Recognition of a CoA-binding domain by a nanobody

The target was a CoA-binding domain-containing protein, or possibly one domain of it. The site lay around two helix ends and the neighboring loops, a surface rich in glycine, alanine and proline.

Target sequence: MIERVVRGMRTVAVVGASASPDRPSHQVARYLLDRGVDVVAVNPNLDELFGRPAYPTLLALPGPVDVVDVFRRPEAVPTIAEQAVALGAGALWLQFGVISEEGARIAAEGGLDVVVDRCLKVEHALLR

Starting nanobody: EVQLVESGGGLVQAGGSLRLSCVASGIVSEDKPNAWYRQPPGNERDWVATINEDLYMYADSVKGRFTVSRDNAKNTLYLQMNSLEPEDTATYYCWDKKAKIWGQGTLVTVSS

Modelled complex:
Amino acid sequence: MIERVVRGMRTVAVVGASASPDRPSHQVARYLLDRGVDVVAVNPNLDELFGRPAYPTLLALPGPVDVVDVFRRPEAVPTIAEQAVALGAGALWLQFGVISEEGARIAAEGGLDVVVDRCLKVEHALLR
Amino acid sequence: EVQLVESGGGLVQAGGSLRLSCVASGIVSEDKPNAWYRQPPGNERDWVATINEDLYMYADSVKGRFTVSRDNAKNTLYLQMNSLEPEDTATYYCWDKKAKIWGQGTLVTVSS
């Protein structure tokens, strides 16, 4: 599953993206963008990231994405999972420490691939 | 190859109704269109509605007015639009998640 998701990802929405360079969400977003992945930032407190528009919610995106990459508190994950299913995303990826059984169940029942407690940057680097 | 063809758009007065259809055609397997988006003139596309198995999901702006449905035997996705408002004016697109393709769109114009 992890290999399929990583090799197939052309577009990634980073939920909880940050403008602060010391934040993991910023570092992962930059890494992916530098590797040719189409990265979209989702954070209601950002207008842009890396010179590209940021969006307040997943449902504000102009289309689906291959991976929804989550850097949010576990309590937010069920809502994010519902939105990822509605949007038509391919996978829900919960970063290190983001563990929500309910969110994972919602995404899986909605037909998404689900990865929990992994870093998308680390897994991408390992598959080179 | 799968193609999606939307139809049913047109000009309608505020308060009116339209029903959109999206037919999957070409080399058909199990591809089933599953979502509607719309693009208002001069704006980005917005998500409208999704059907996923037994789940029916709607954008807040269309809840109670629009109904998504699917006829699996005909590979057709429908959008019933009632109580139309001028703000519903847009090109409506269907999306097939499995094939990762868009339809060409059908224009809906709601006049006051």
């Amino acid at each position: 599953m992890i290999e399929r998701v990583v090799r197939g990802m052309r577009t990634v929405a980073v939920v909880g993206a940050s403008a602060s360079p010391d934040r993991p969400s910023h570092q992962v977003a930059r890494y992916l963008l530098d590797r040719g992945v189409d990265v979209v930032a989702v954070n209601p407190n950002l207008d842009e990231l890396f010179g590209r528009p940021a969006y307040p919610t997943l449902l504000a995106l102009p289309g689906p994405v291959d991976v929804v990459d989550v850097f949010r508190r576990p309590e937010a994950v069920p809502t994010i999972a519902e939105q990822a299913v509605a949007l038509g995303a391919g996978a829900l990826w919960l970063q290190f420490g983001v563990i929500s059984e309910e969110g994972a169940r919602i995404a899986a029942e909605g037909g998404l691939d689900v990865v929990v407690d992994r870093c998308l940057k680390v897994e991408h680097a390992l598959l080179r | 190859e799968v193609q999606l063809v939307e139809s049913g758009g047109g000009l309608v007065q505020a308060g009116g109704s339209l029903r959109l259809s999206c037919v999957a055609s070409g080399i058909v397997s199990e591809d089933k269109p599953n979502a509607w988006y719309r693009q208002p003139p001069g704006n980005e596309r917005d998500w409208v509605a999704t059907i996923n198995e037994d789940l029916y999901m709607y954008a807040d702006s269309v809840k109670g007015r629009f109904t998504v449905s699917r006829d699996n035997a005909k590979n057709t996705l429908y959008l019933q639009m009632n109580s139309l408002e001028p703000e519903d004016t847009a090109t409506y697109y269907c999306w097939d998640k499995k094939a990762k393709i868009w339809g060409q769109g059908t224009l809906v114009t709601v006049s006051s």

Both chains are numbered sequentially, not by an antibody scheme. The structures and binding effects described here, however plausible, were computed and not measured.

At the outset, the nanobody's framework lay against the target's Pro62–Pro64 loop, CDR2 met target Val85, Ala86 and Gly110, and CDR3 reached Pro64, Asp66, Gly88 and Ala89. All mutations were in the nanobody. Each variant was made from, and compared with, the best design so far, called the incumbent.

1. With Thr50Val + Asn52Thr, the predicted interaction with the target suffered greatly. In the incumbent, these CDR2 residues hydrogen-bonded to the backbone of target Ala86 and Gly110, respectively. Valine keeps threonine's shape but lacks its hydroxyl, and threonine has less reach than asparagine. Both bonds may have been lost, but no reliable pose emerged to show it.

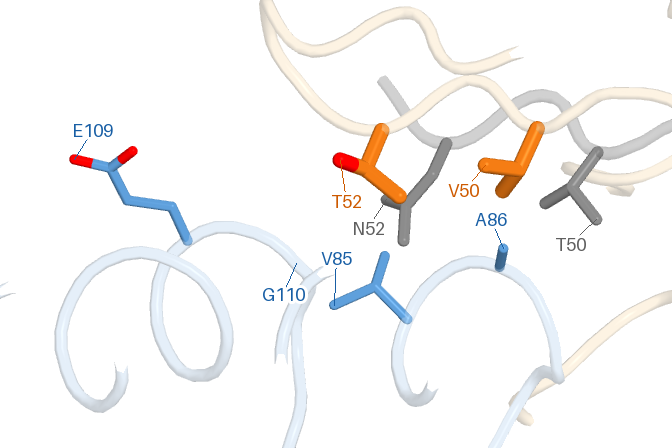
Thr50Val + Asn52Thr near target Val85, Ala86 and Gly110, with old side chains in gray, new ones in orange and target residues in blue. Throughout, dashed lines are the polar contacts of just the one model drawn; the text counts only contacts that most of the models share.

2. For Thr50Tyr + Asn52Phe, the computed consequence was much poorer binding. Two small polar residues became aromatic, and the complex could not be modelled with confidence. The rings may have been too bulky for positions so near the target backbone.

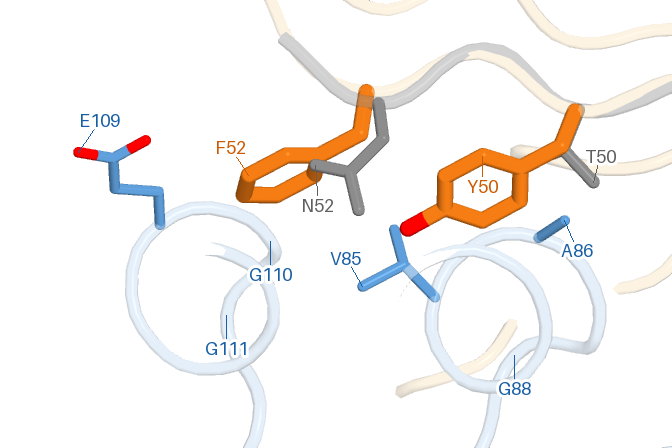
Thr50Tyr + Asn52Phe laid onto the incumbent's pose, near target Ala86 and Gly110.

3. Modelling suggested that Asn52Tyr + Lys100Tyr hindered recognition. Tyr52 packed against target Gly110 and Gly111 but lost the hydrogen bond and the Val85 contact. In CDR3, Tyr100 traded a salt bridge to target Asp66 for a neutral hydrogen bond and packing on Asp66 and Arg10. Contact with target Gly88 passed from Lys97 to Trp95. The new packing apparently did not repay the losses.

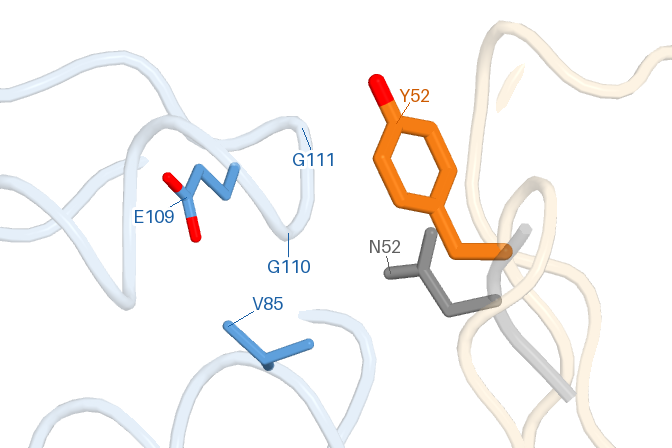
Asn52Tyr beside target Val85, Gly110 and Gly111.

4. The modelled interaction between the target and the Met57Tyr variant suffered. At this CDR2 position, the rigid ring packed on target Val85 and Ala86 just as the flexible methionine had, so the contacts did not explain the decline.

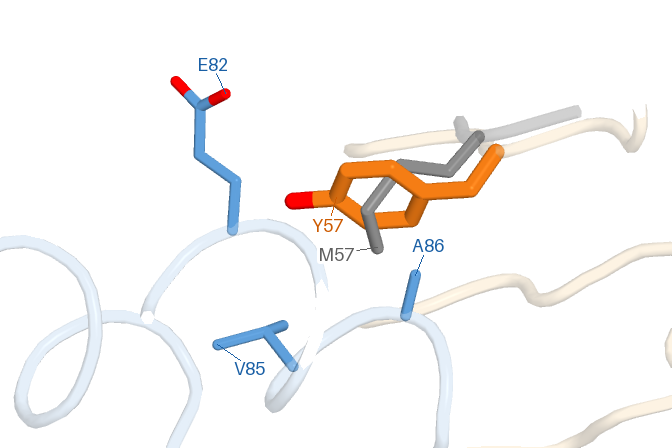
Met57Tyr beside target Glu82, Val85 and Ala86.

5. The predicted consequence of Trp95Tyr + Lys97Tyr was a steep fall in binding. In the incumbent's CDR3, Trp95 rested on target Pro64, while Lys97 packed on Gly88 and hydrogen-bonded to the Ala89 backbone. The variant had no dependable pose, and the two mutations' effects could not be separated.

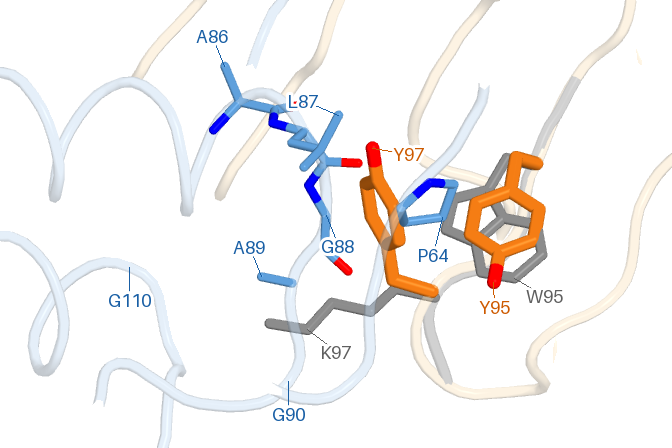
Trp95Tyr + Lys97Tyr laid onto the incumbent's pose, near target Pro64, Gly88 and Ala89.

6. The model indicated that Lys97Tyr alone severely hindered recognition, again leaving no credible pose. This mutation could therefore have accounted for the preceding result. A slender lysine can bring its positive charge to exposed backbone carbonyls just past a helix end, a role that a neutral ring probably could not fill.

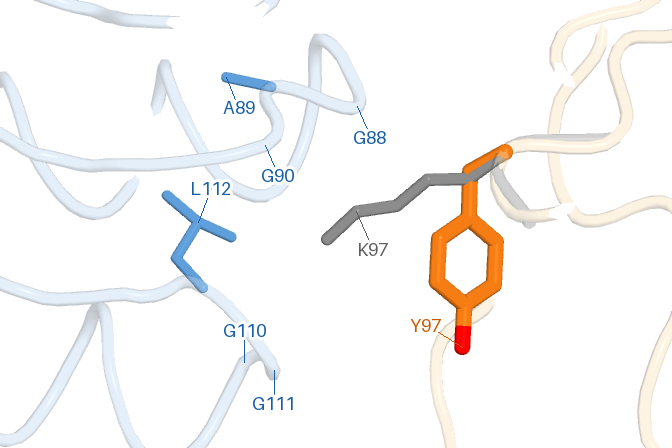
Lys97Tyr laid onto the incumbent's pose, near target Gly88, Ala89 and Gly111.

7. With Pro33Thr, the predicted interaction benefited, and the variant became the incumbent. Neither residue at this CDR1 position touched the target consistently. Lys97, however, gave up its packing on target Gly88 and gained a second backbone hydrogen bond, to Gly111. Removing proline's constraint may have let the neighboring loops settle differently.

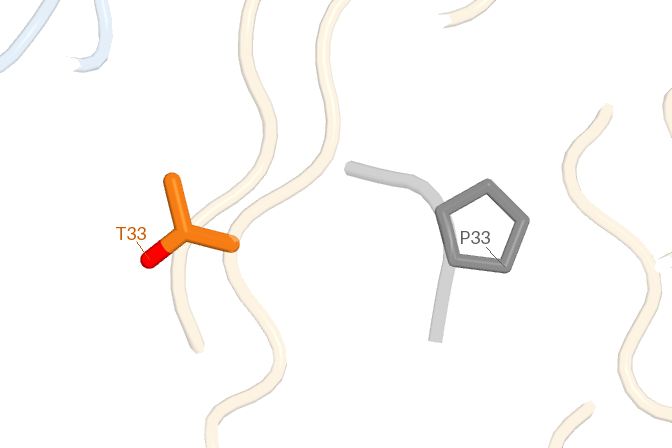
Pro33Thr, with the previous binder laid onto the new pose and no target residue near enough to be drawn.

8. For Thr50Gln + Lys97Met, computed binding worsened sharply, and the pose was uncertain. Methionine resembles lysine in shape but cannot donate its hydrogen bonds to target Ala89 and Gly111. Glutamine may also have been too long for threonine's place against target Ala86.

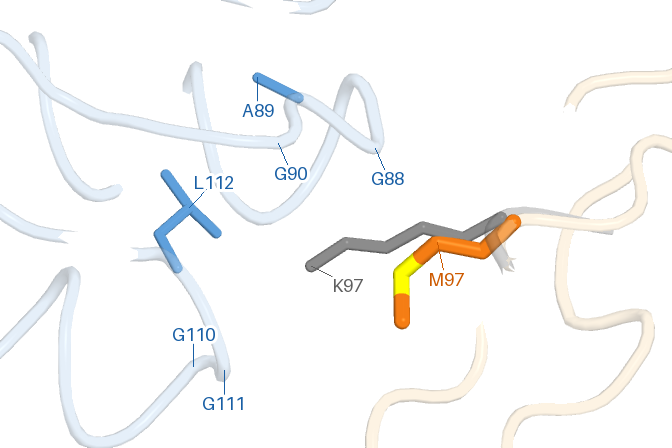
Lys97Met laid onto the incumbent's pose, near target Ala89 and Gly111.

9. Modelling suggested that Thr50Gln + Lys97Tyr greatly hindered recognition. No trustworthy pose was found. Tyrosine at position 97 had already fared badly alone, and here it displaced a lysine with two bonds to the target backbone, so little could be learned about Gln50.

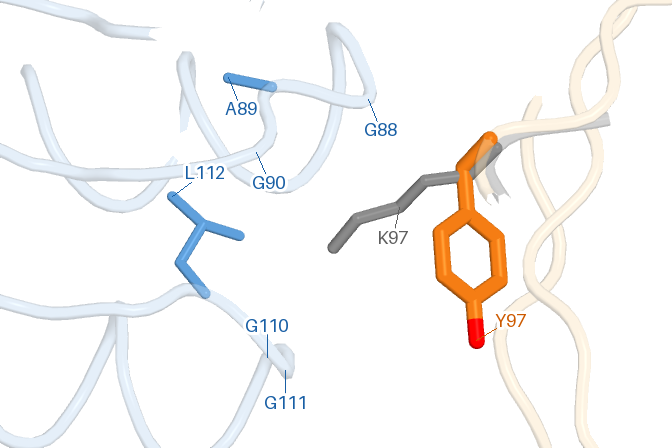
Lys97Tyr laid onto the incumbent's pose, near target Ala89, Gly110 and Gly111.

10. The modelled interaction between the target and the Asp31Gly + Asn52Arg variant benefited, and both mutations were carried forward. Arg52 kept the hydrogen bond to target Gly110 and added packing there, as its long chain allows. Framework Arg45 recovered a hydrogen bond to the target's Pro62 backbone. Position 31, in CDR1, made no lasting contact before or after, though an indirect contribution remained possible.

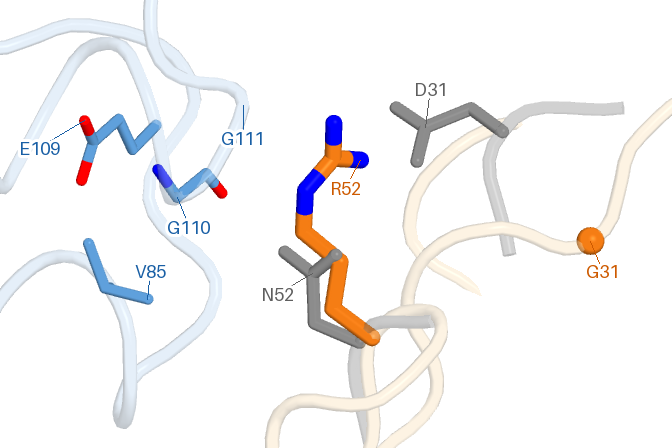
Asp31Gly + Asn52Arg, with target Val85, Gly110 and Gly111.

11. The predicted consequence of Thr50Asn + Trp95Leu was far weaker binding, without a convincing pose. Asparagine would place its polar group differently against target Ala86, and leucine offers target Pro64 a smaller, nonaromatic surface. Either could have been responsible.

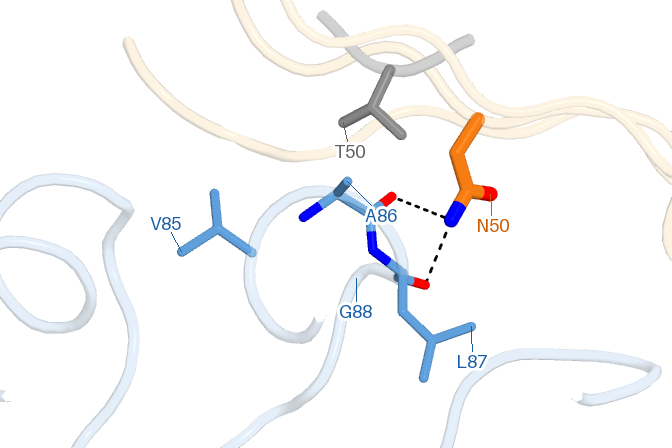
Thr50Asn near target Val85, Ala86 and Leu87.

12. The model indicated that Arg52Lys + Leu55Met strongly hindered recognition. Lys52 still packed on target Gly110 but no longer hydrogen-bonded to it. In CDR2, Leu55 had only grazed target Val85, and Met55 merely brushed Val85, Glu109 and Gly110. The lost bond may have contributed, but these modest changes did not readily explain so large a decline.

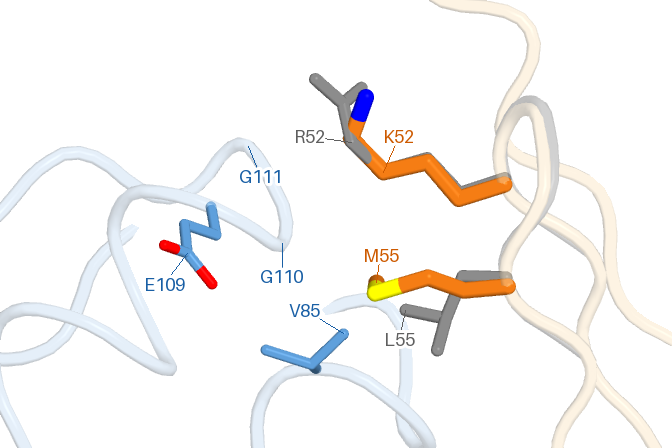
Arg52Lys + Leu55Met beside target Val85, Glu109 and Gly110.

13. With Arg52Ala + Met57Tyr, the predicted interaction benefited, giving a new incumbent. Ala52 kept the packing on target Gly110 without the hydrogen bond, which was evidently dispensable here. Neighboring Glu53 now packed on target Gly110 and Gly111, perhaps because the smaller residue let CDR2 approach more closely. Tyr57 retained the contacts with target Val85 and Ala86. It had been unfavorable alone in an earlier background, so either its effect depended on context or Ala52 outweighed it.

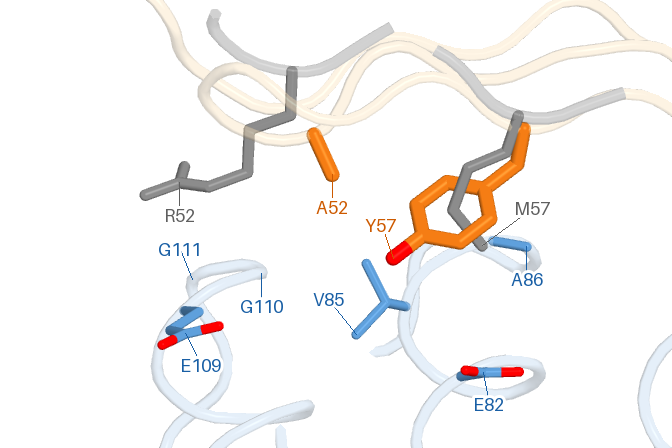
Arg52Ala + Met57Tyr beside target Val85, Ala86, Gly110 and Gly111.

14. For Leu55Glu + Tyr57Asp, computed binding deteriorated greatly, and the binder could not be placed reliably. Leu55 had lightly touched target Glu109 and Gly110, while Tyr57 covered Val85 and Ala86. Two carboxylates probably suited this nonpolar patch poorly and may have been repelled by target Glu82 and Glu109.

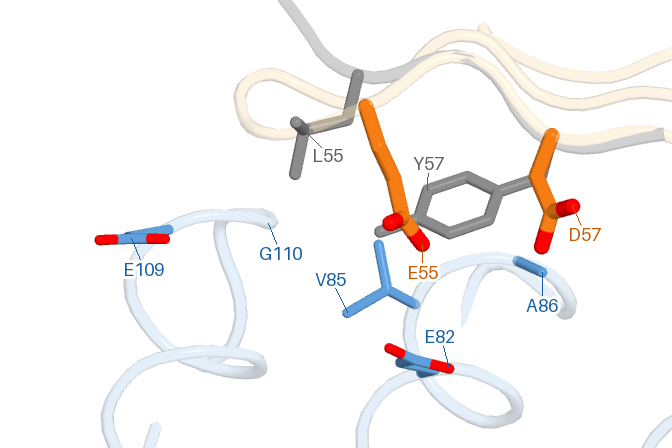
Leu55Glu + Tyr57Asp laid onto the incumbent's pose, near target Glu82, Val85, Ala86 and Glu109.

15. Modelling suggested that Tyr57Lys + Lys97Gln severely hindered recognition, with no well-defined pose. The pair put a charge beside target Val85 and Ala86 and removed the one facing the backbone of Ala89 and Gly111. Glutamine can donate hydrogen bonds but is shorter and neutral, so either mutation could have been costly.

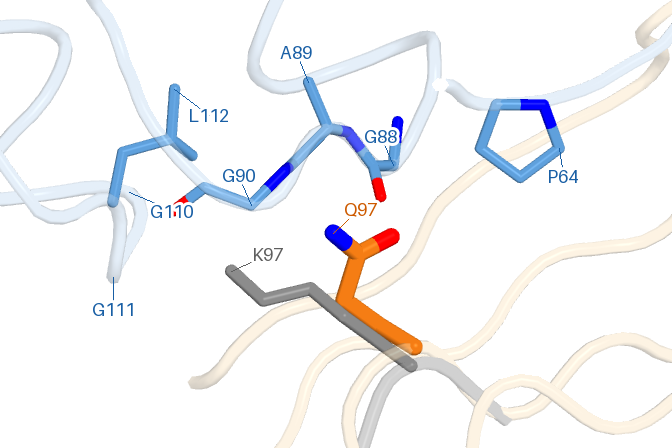
Lys97Gln laid onto the incumbent's pose, near target Ala89 and Gly111.

16. The modelled interaction between the target and the Thr50Ala variant suffered. Alanine still packed on target Ala86 but lost the hydrogen bond to its backbone. This single mutation suggested that threonine's hydroxyl was useful, in keeping with the poor showing of every other variant at this position.

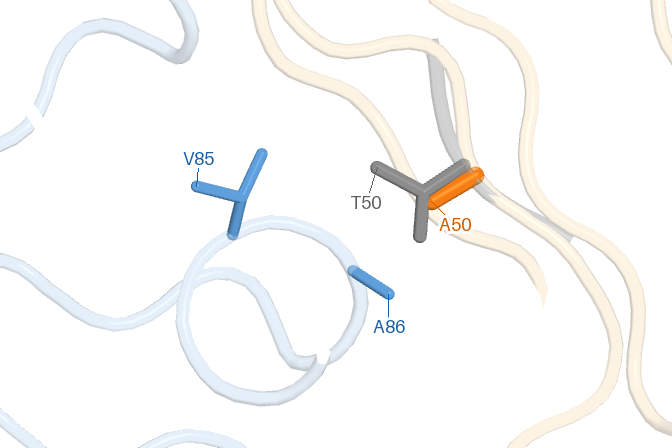
Thr50Ala beside target Val85 and Ala86.

The best design overall was variant 13, which differed from the start by Asp31Gly + Pro33Thr + Asn52Ala + Met57Tyr. Its predicted binding was far better than that of the starting nanobody, and its interface was modelled with confidence.

Final nanobody: EVQLVESGGGLVQAGGSLRLSCVASGIVSEGKTNAWYRQPPGNERDWVATIAEDLYYYADSVKGRFTVSRDNAKNTLYLQMNSLEPEDTATYYCWDKKAKIWGQGTLVTVSS

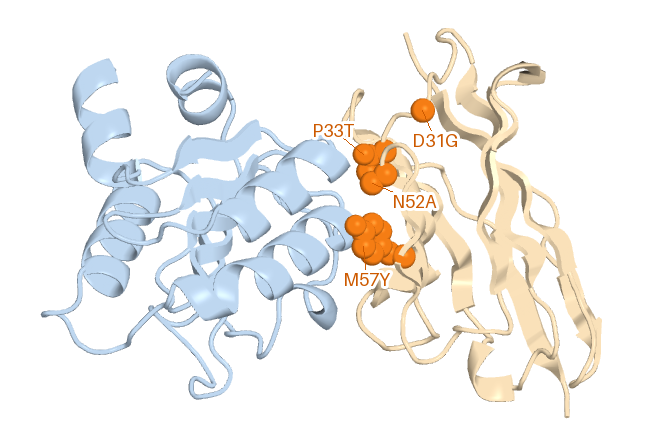
The whole final complex, with the target in pale blue, the binder in pale orange and side chains that differ from the start as orange spheres.

For this target, the predictions favored hydrogen bonds to exposed backbone, surrounded by close packing. The clearest preferences in the binder were for a long, positive lysine at 97, reaching target Ala89 and Gly111, and a small, hydroxyl-bearing threonine at 50, against Ala86. Position 52 accepted arginine or alanine beside target Gly110, the latter with Glu53 packing alongside. Position 57 suited methionine or, in the Ala52 design, tyrosine over target Val85 and Ala86. Away from the interface, threonine was preferred to proline at 33.

Trp95 on target Pro64 and Lys100 paired with Asp66 appeared worth keeping, although neither was mutated alone. The framework, never varied, supplied the rest: Tyr37, Arg45 and Trp102 on the target's Pro62–Pro64 loop, Trp47 on Leu59 and Ala86, and Glu44 bonded to Tyr55. The predictions argued against replacing Lys97 or Thr50 and, on the weaker evidence of paired mutations, against aromatic rings at 52 and charged residues at 55 or 57.